Shaping a minibinder against AdhR

The starting design is a 74-residue minibinder that rests its second and third helices against a mostly helical surface of AdhR, an HTH-type transcriptional regulator from Alphaproteobacteria. All structures and binding outcomes here are computed predictions, and none comes from an assay.

Target sequence: MRIAEAAARCGLNIATIRYYETKGLIPNVGRGSDGQRRFSPENVDWLTLLYWLRETGMPMKVMQRFAALYAQGDATIADRKQILLTHSKLLAKRRHDLDRCEEILARKLEIYEGELR

Starting binder: HSEFSAEEVIRELRELRERLEKAKSKEEARRIFRRMQRVMNENPEFKENPEVRELIIQMIFIVLIFLYFSPPSQ

Structure prediction before any mutation:
Amino acid sequence: MRIAEAAARCGLNIATIRYYETKGLIPNVGRGSDGQRRFSPENVDWLTLLYWLRETGMPMKVMQRFAALYAQGDATIADRKQILLTHSKLLAKRRHDLDRCEEILARKLEIYEGELR
Amino acid sequence: HSEFSAEEVIRELRELRERLEKAKSKEEARRIFRRMQRVMNENPEFKENPEVRELIIQMIFIVLIFLYFSPPSQ
Repeated sequence: MRIAEAAARCGLNIATIRYYETKGLIPNVGRGSDGQRRFSPENVDWLTLLYWLRETGMPMKVMQRFAALYAQGDATIADRKQILLTHSKLLAKRRHDLDRCEEILARKLEIYEGELR
Repeated sequence: HSEFSAEEVIRELRELRERLEKAKSKEEARRIFRRMQRVMNENPEFKENPEVRELIIQMIFIVLIFLYFSPPSQ
């Protein structure tokens, strides 16, 4: 599919897809007989995945390393697993910190509610 | 104003996550992932909602395991 349809399916704008391509994040983008980019369904699934990894706070350098390892094939599965485990631990820590903040807020609101009685 | 509330989007994403957890093939996992993305394309105002983001993160990791790490056998 052409870049406009790929953008619509993965929820990225065209400029972001081009930016990701210049950063080496998208392997194996084909060209049609007219020289225009052609994105496979697998390219669109990959773009969608990159979008959400970025939205969850994965740094660009980490995404570039992950994409480079993925392009090297199955020999890099262990290295790619480590990147995702590190990111998963970061997300778990962020969730724990937010839960603690919400607990503190809940206790303060209970005190204020008691004072308004 | 949107036809869907945050609660309706969250409910649909929870159903998709459950189906993804039960998925037995890469093709089924791809269909569910593509449907998740269609829901988000139709409801972009909720992409910053914490419950929506948590559900998407969980589904992303399942998809990564299914499509990008594991062999075909389970």

The binder's Met40, Ile56 and Ile60 gather around the target's Trp52, while its Phe33, Leu64 and Tyr68 touch the target's Leu49. Binder residues Arg34, Arg53 and Glu54 form salt bridges with the target's Asp45, Glu55 and Arg95, respectively. Each candidate makes swaps in the binder and is compared with the baseline, the best design so far.

Is a candidate with lysine in place of Gln37, valine in place of Ile57 and asparagine in place of Tyr68 a downgrade? Prediction: yes, a downgrade. Lys37 trades hydrogen bonds to the target's Cys10 backbone and Trp52 for a salt bridge with its Asp45. Val57 still touches the target's Thr56, but Asn68 loses the ring's packing against its Trp46 and Leu49, which may contribute to the decline.

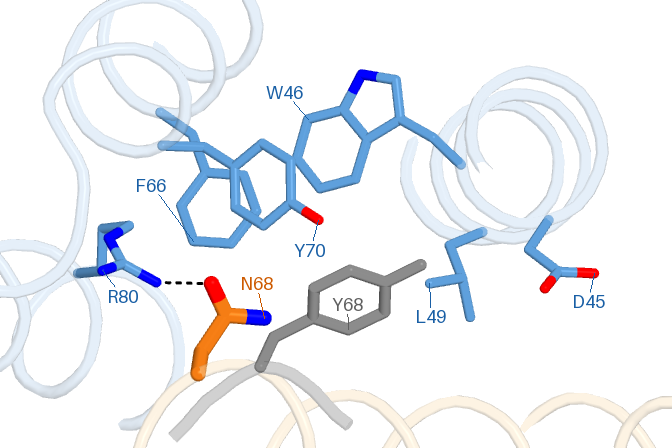
Asparagine in place of Tyr68 near the target's Trp46, Leu49 and Tyr70, with the old side chain gray, the new one orange and target residues blue. The close-ups each come from a single predicted structure, whose polar contacts are dashed; the text follows the consensus of the predictions, so the two can differ.

Could isoleucine in place of Met36 and methionine in place of Ile60 cost the binder some grip? Prediction: yes, the grip loosens. Position 36 loses a faint touch on the target's Trp52, while Met60 keeps the same partners, the target's Leu49 and Trp52. The binder's Glu54 also loses its salt bridge, though these contacts point to no clear cause.

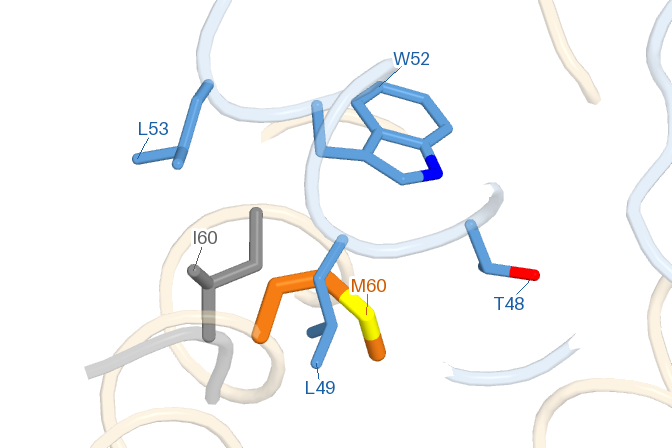
Methionine in place of Ile60, beside the target's Leu49 and Trp52.

Are leucine in place of Phe61 and arginine in place of Tyr68 neutral for binding? Prediction: no, they are beneficial, and this becomes the baseline. The binder shifts its pose. Position 61 moves from the target's Ser88 to its Leu84 and Leu85, natural partners for leucine. Arg68 leaves the tyrosine's site for the target's Ile77, so the gain comes despite lost aromatic packing.

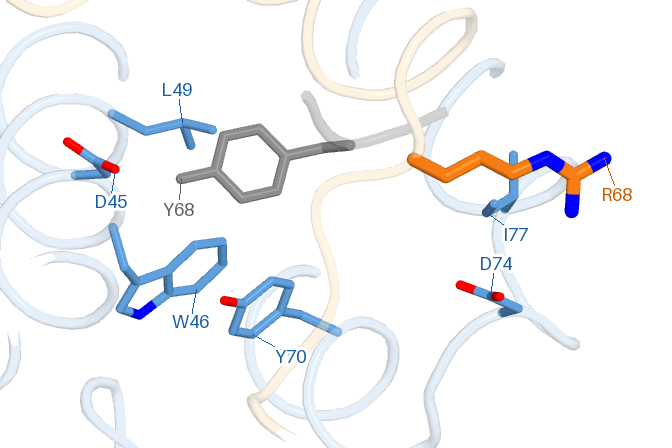
Arginine in place of Tyr68, with the target's Trp46, Tyr70 and Ile77.

With leucine in place of Glu51, phenylalanine in place of Ile65 and asparagine in place of Arg68, would binding get stronger? Prediction: no, it would weaken sharply. The old side chains lie against the target's Arg95, Lys81 and Ile77, respectively. The candidate has no reliable placement on the target, so its new contacts cannot be read.

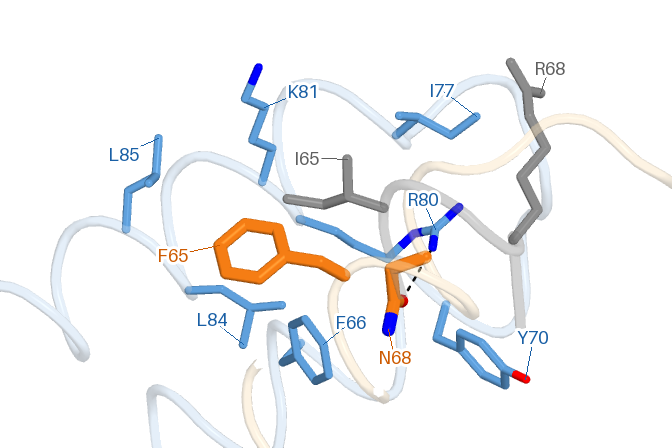
Asparagine in place of Arg68 and phenylalanine in place of Ile65, near the target's Ile77 and Lys81.

Should a candidate with phenylalanine in place of Gln37, serine in place of Glu54 and valine in place of Leu61 bind worse than the baseline? Prediction: yes, far worse, with no trustworthy pose. Phenylalanine cannot make glutamine's side-chain hydrogen bonds, serine lacks the charge to pair with the target's Arg95, and valine has less reach toward its Leu84 and Leu85. Any of these could matter.

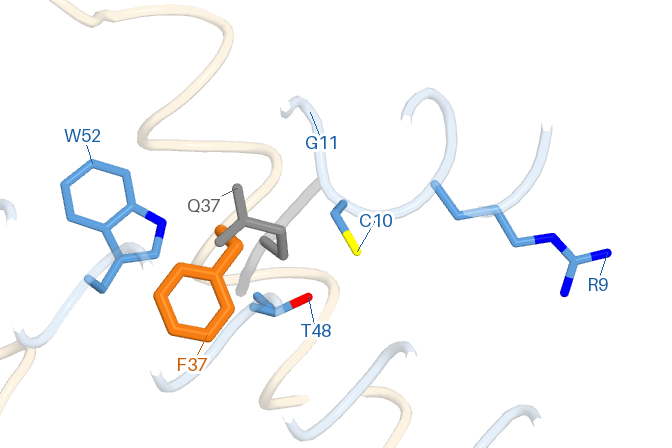
Phenylalanine in place of Gln37, by the target's Cys10, Thr48 and Trp52.

Do phenylalanine in place of Ile56, threonine in place of Ile57 and tryptophan in place of Leu64 amount to a downgrade? Prediction: yes, a large one, and the pose is uncertain. Bulky rings may crowd the target's Trp52 at position 56 and its Phe66 and Leu84 at position 64. Threonine also brings a polar group to where Ile57 meets the target's Thr56 and Leu91.

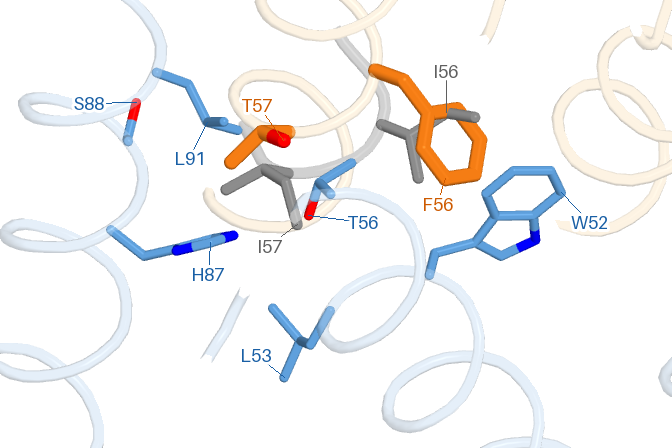
Threonine in place of Ile57 and phenylalanine in place of Ile56, near the target's Trp52, Thr56 and Leu91.

Might valine in place of Asn41, alanine in place of Leu64 and alanine in place of Phe69 loosen the grip? Prediction: no, the grip tightens, and all three swaps enter the baseline. Val41 gives up hydrogen bonds to the backbone of the target's Ala8 and Arg9. Ala64 only grazes the target's Arg80 and Leu84, where leucine packed, and position 69 moves from its Asp45 and Arg80 to its Tyr70 and Ala71. Less bulk may help the binder settle, but the contacts do not readily explain the gain.

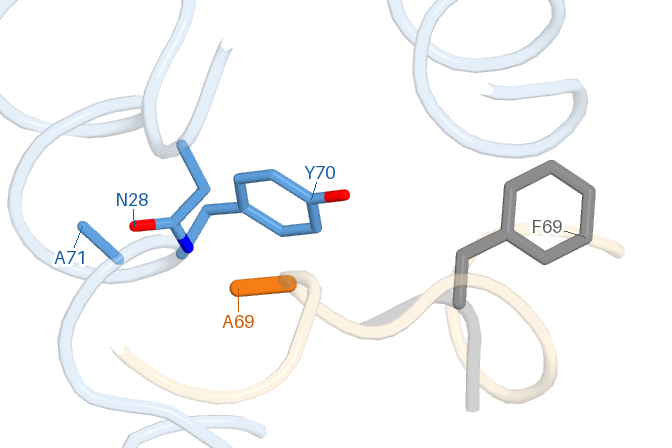
Alanine in place of Phe69 near the target's Tyr70 and Ala71, with the old binder laid onto the new pose.

Is it neutral to put glutamate in place of Gln37, valine in place of Ile56 and threonine in place of Ala69? Prediction: no, it is severely detrimental, and no dependable pose emerges. Glutamate brings negative charge near the target's Asp45, and valine offers its Trp52 less surface. Both are plausible costs, inseparable here from the swap beside the target's Tyr70 and Ala71.

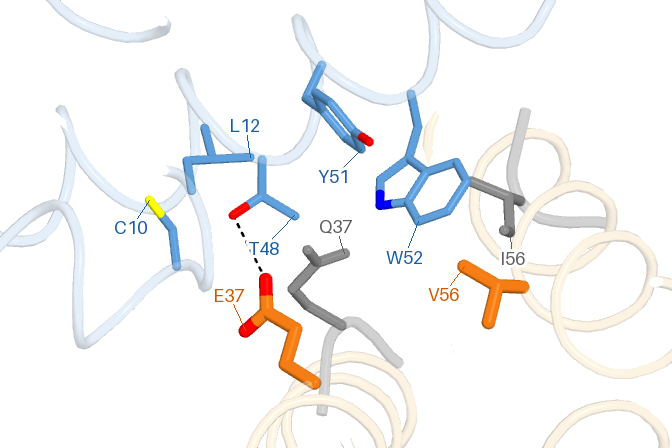
Glutamate in place of Gln37 and valine in place of Ile56, around the target's Cys10 and Trp52.

Would arginine in place of Gln37, arginine in place of Glu54 and isoleucine in place of Leu67 strengthen binding? Prediction: no, it would become much weaker. Arg37 exchanges glutamine's hydrogen bonds for a salt bridge to the target's Asp45, and position 67 moves from that aspartate to the target's Tyr70. The likeliest trouble is Arg54, which turns attraction to the target's Arg95 into repulsion.

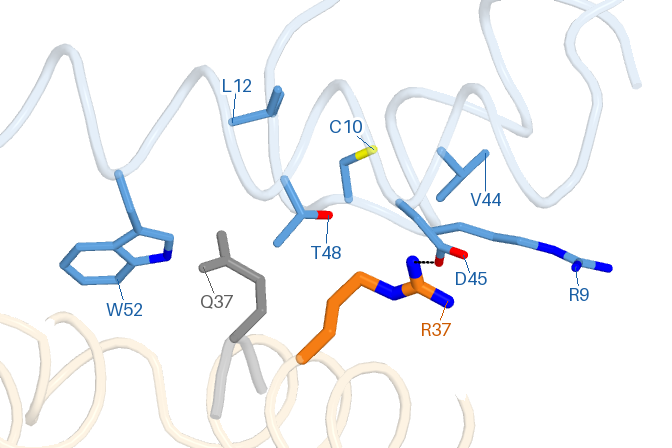
Arginine in place of Gln37, with the target's Val44, Asp45 and Thr48.

Should we expect worse binding from valine in place of Ile65, threonine in place of Ala69 and valine in place of Ser70? Prediction: no, about the same, so the baseline stays. Val65 keeps the target's Lys81 but loses its Ile77. Thr69 gives up alanine's packing, and Val70 drops a backbone hydrogen bond to the target's Asn28. These contacts seem dispensable in this pose.

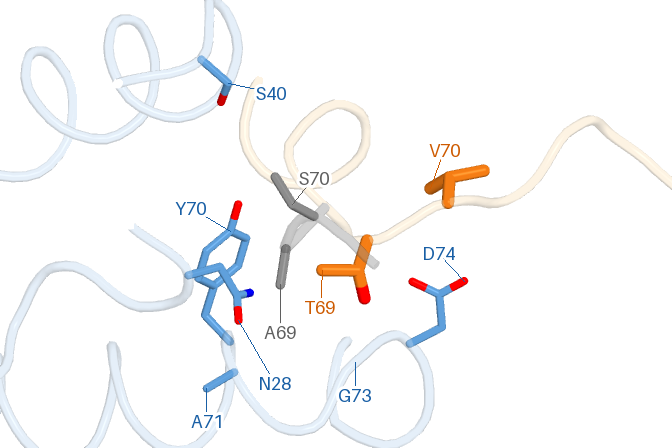
Threonine in place of Ala69 and valine in place of Ser70, near the target's Asn28, Tyr70 and Gly73.

Is the candidate with glycine in place of Ser2, phenylalanine in place of Arg68 and serine in place of Pro72 a step down? Prediction: no, an upgrade, and it becomes the baseline. The pose shifts again. Position 68 gives up a salt bridge with the target's Asp74 and settles its ring against the target's Asp45, Trp46, Leu49 and Tyr70, a largely hydrophobic site. Ser72 hydrogen bonds to that Asp74, which proline did not, while position 2 stays clear of the target. Both ring and serine plausibly help.

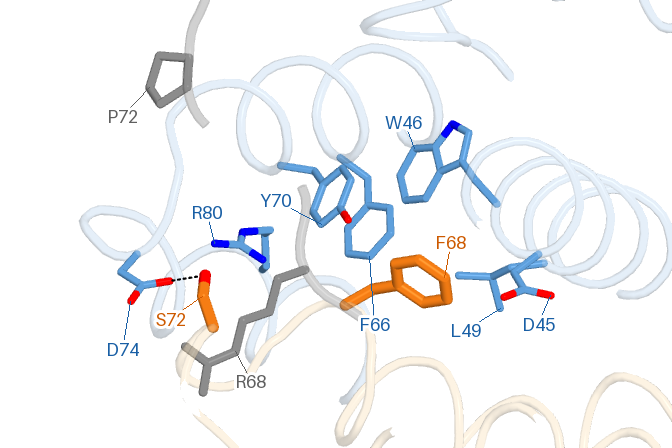
Phenylalanine in place of Arg68 and serine in place of Pro72 by the target's Trp46, Tyr70 and Asp74, with the old binder laid onto the new pose.

Could arginine in place of Gln37, isoleucine in place of Met40 and valine in place of Ile60 cost some grip? Prediction: no, the grip stays about as before, and so does the baseline. Arg37 replaces glutamine's hydrogen bonds with one to the target's Arg9 backbone and a salt bridge to its Asp45. Position 40 loses the target's Trp52, while Val60 keeps it and adds the target's Leu53. Gains and losses may cancel.

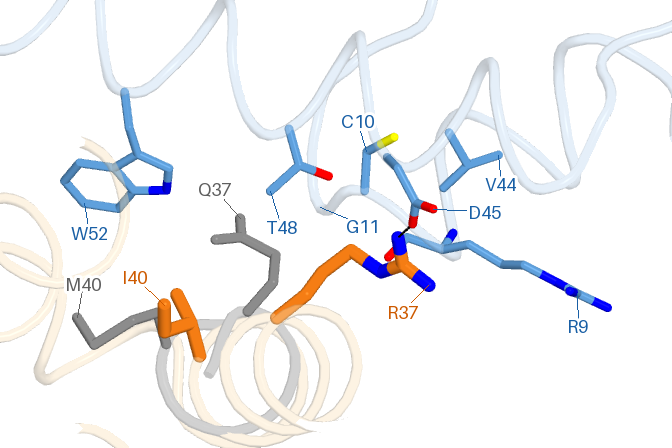
Arginine in place of Gln37 and isoleucine in place of Met40, near the target's Arg9, Asp45 and Trp52.

Are methionine in place of Phe4, serine in place of Ala29 and valine in place of Ile65 neutral changes? Prediction: yes, essentially neutral, and they are not kept. Positions 4 and 29 make no lasting contact before or after. Val65 merely brushes the target's Leu84, where isoleucine packed, again suggesting that this position can spare a carbon.

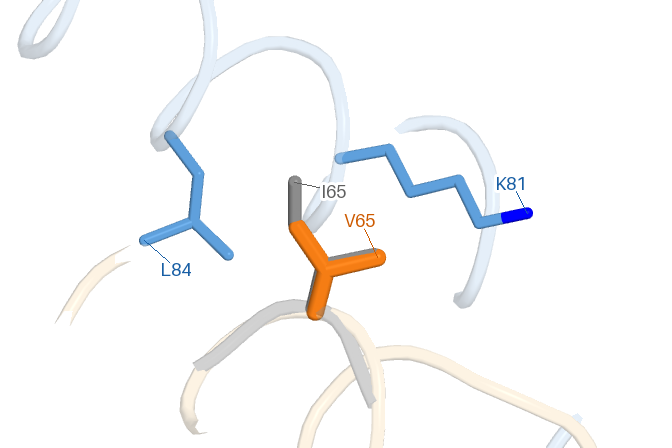
Valine in place of Ile65, beside the target's Lys81 and Leu84.

If the binder carried isoleucine in place of Met36, glycine in place of Arg53 and valine in place of Phe68, would it bind more strongly? Prediction: no, far more weakly. Ile36 now packs against the target's Trp52, and Val68 keeps most of the ring's neighbors, though with less surface to offer. Gly53 loses both the salt bridge and the backbone hydrogen bond to the target's Glu55, and glycine may also destabilize the helix.

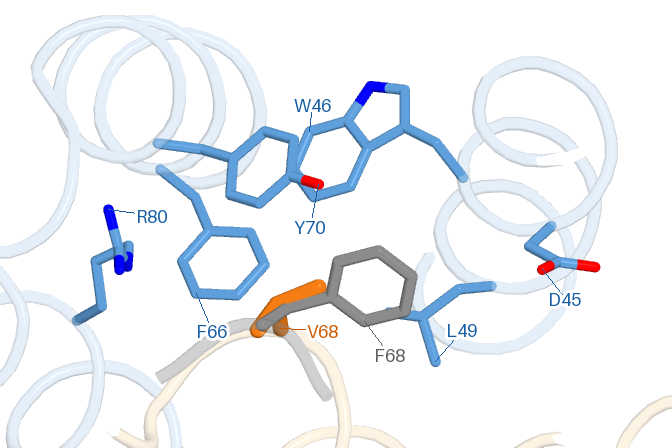
Valine in place of Phe68, among the target's Trp46, Leu49, Phe66 and Tyr70.

Should alanine in place of Glu54, valine in place of Phe68 and methionine in place of Ala69 make for a worse binder? Prediction: yes, much worse. Ala54 cannot pair with the target's Arg95, Val68 loses its Trp46 and Leu49, and Met69 trades packing on its Arg80 and Lys81 for glancing contact. As in the other Val68 candidate, the binder's Gln37 lets go of the target's Cys10 and Trp52, so the disturbance appears to spread.

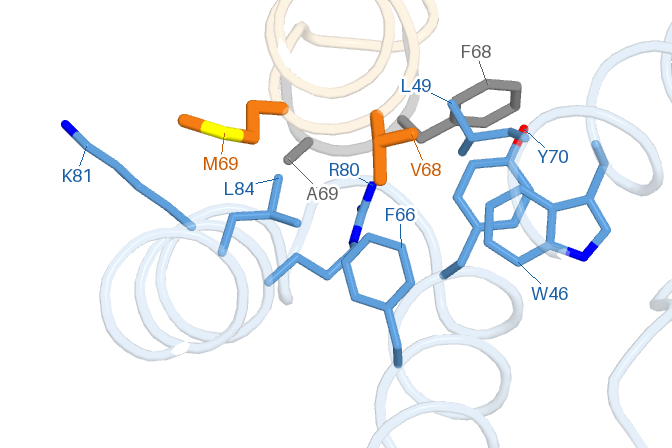
Valine in place of Phe68 and methionine in place of Ala69, near the target's Tyr70, Arg80 and Lys81.

Is arginine in place of Gln37, with alanine in place of Ser70, a downgrade? Prediction: no, a lateral move that leaves the baseline unchanged. Arg37 again leaves the target's Cys10 and Trp52 for its Arg9 backbone and Asp45, apparently a fair exchange. Position 70 only skims the target's Asp74 and Ile77 either way.

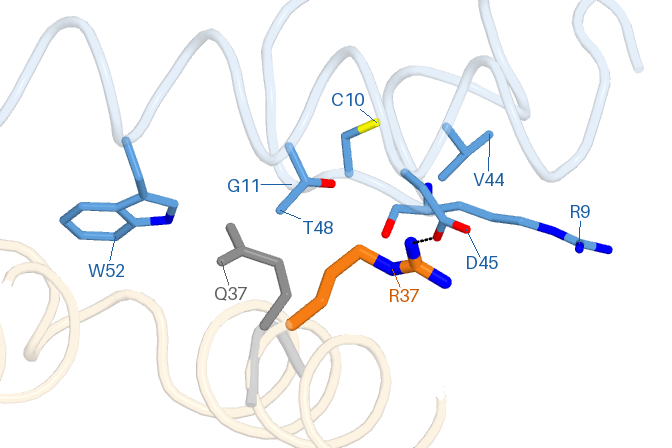
Arginine in place of Gln37, with the target's Arg9, Asp45 and Thr48.

Could the grip suffer from arginine in place of Phe33, arginine in place of Gln37 and leucine in place of Ile56? Prediction: yes, it loosens greatly. Arg33 loses the ring's packing on the target's Thr48 and Leu49 and pairs with its Asp45, while the binder's Arg34 loses that bridge. Arg37 now scarcely reaches the target, and Leu56 stays on its Trp52. Three clustered arginines may be competing for one aspartate.

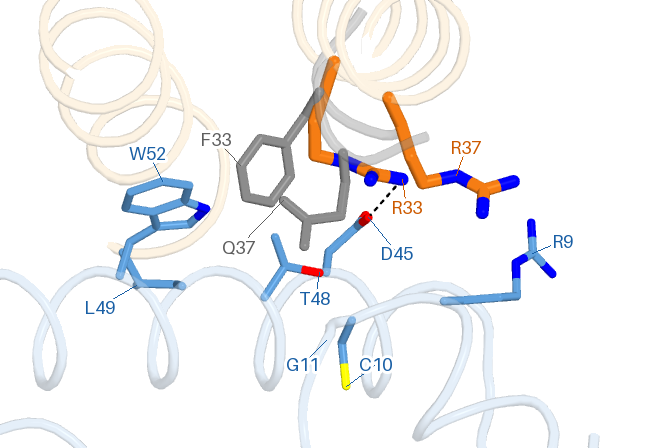
Arginine in place of both Gln37 and Phe33, near the target's Asp45, Thr48 and Leu49.

Is binding indifferent to methionine in place of Phe33, methionine in place of Arg53 and leucine in place of Ala69? Prediction: no, the combination is strongly detrimental. Met33 no longer reaches the target's Leu49, and uncharged Met53 leaves its Glu55 for its Trp52. Leu69 adds the target's Leu84 to alanine's partners, which apparently does not make up for those losses.

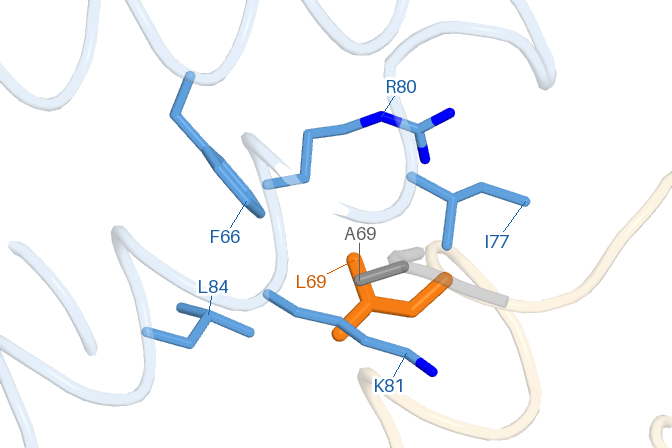
Leucine in place of Ala69, by the target's Arg80, Lys81 and Leu84.

The best design overall carries Gly2, Val41, Leu61, Ala64, Phe68, Ala69 and Ser72. It is predicted to bind far better than the start, with a confidently modelled interface.

Final binder: HGEFSAEEVIRELRELRERLEKAKSKEEARRIFRRMQRVMVENPEFKENPEVRELIIQMILIVAIFLFASPSSQ

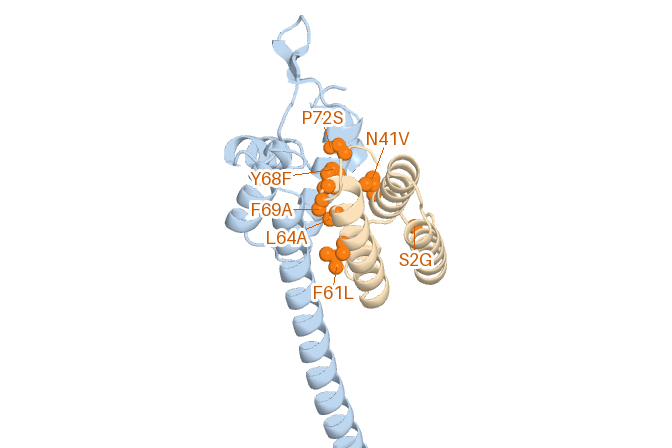
The final complex, with the target pale blue, the binder pale orange and side chains that differ from the start as orange spheres.

The predictions favor a hydrophobic center held between charge pairs, although swaps were always grouped and individual roles remain inferences. In the center, the binder's Phe33 covers the target's Thr48 and Leu49, Ile56 and Ile60 meet its Trp52, and Leu61 and a small Ala64 line the third helix. In the final pose, position 68 suits an aromatic ring against the target's Trp46, Leu49 and Tyr70. Around these, the predictions favor positive residues at binder positions 34 and 53 for the target's Asp45 and Glu55, a negative one at 54 for its Arg95, and serine at 72 for its Asp74.

Binder position 37 can take glutamine or arginine, and position 65 isoleucine or valine. The predictions argue against tryptophan at 64, valine or asparagine at 68, and replacing Phe33, Arg53, Glu54 or Ile56, since every candidate that changed one of those four fares far worse.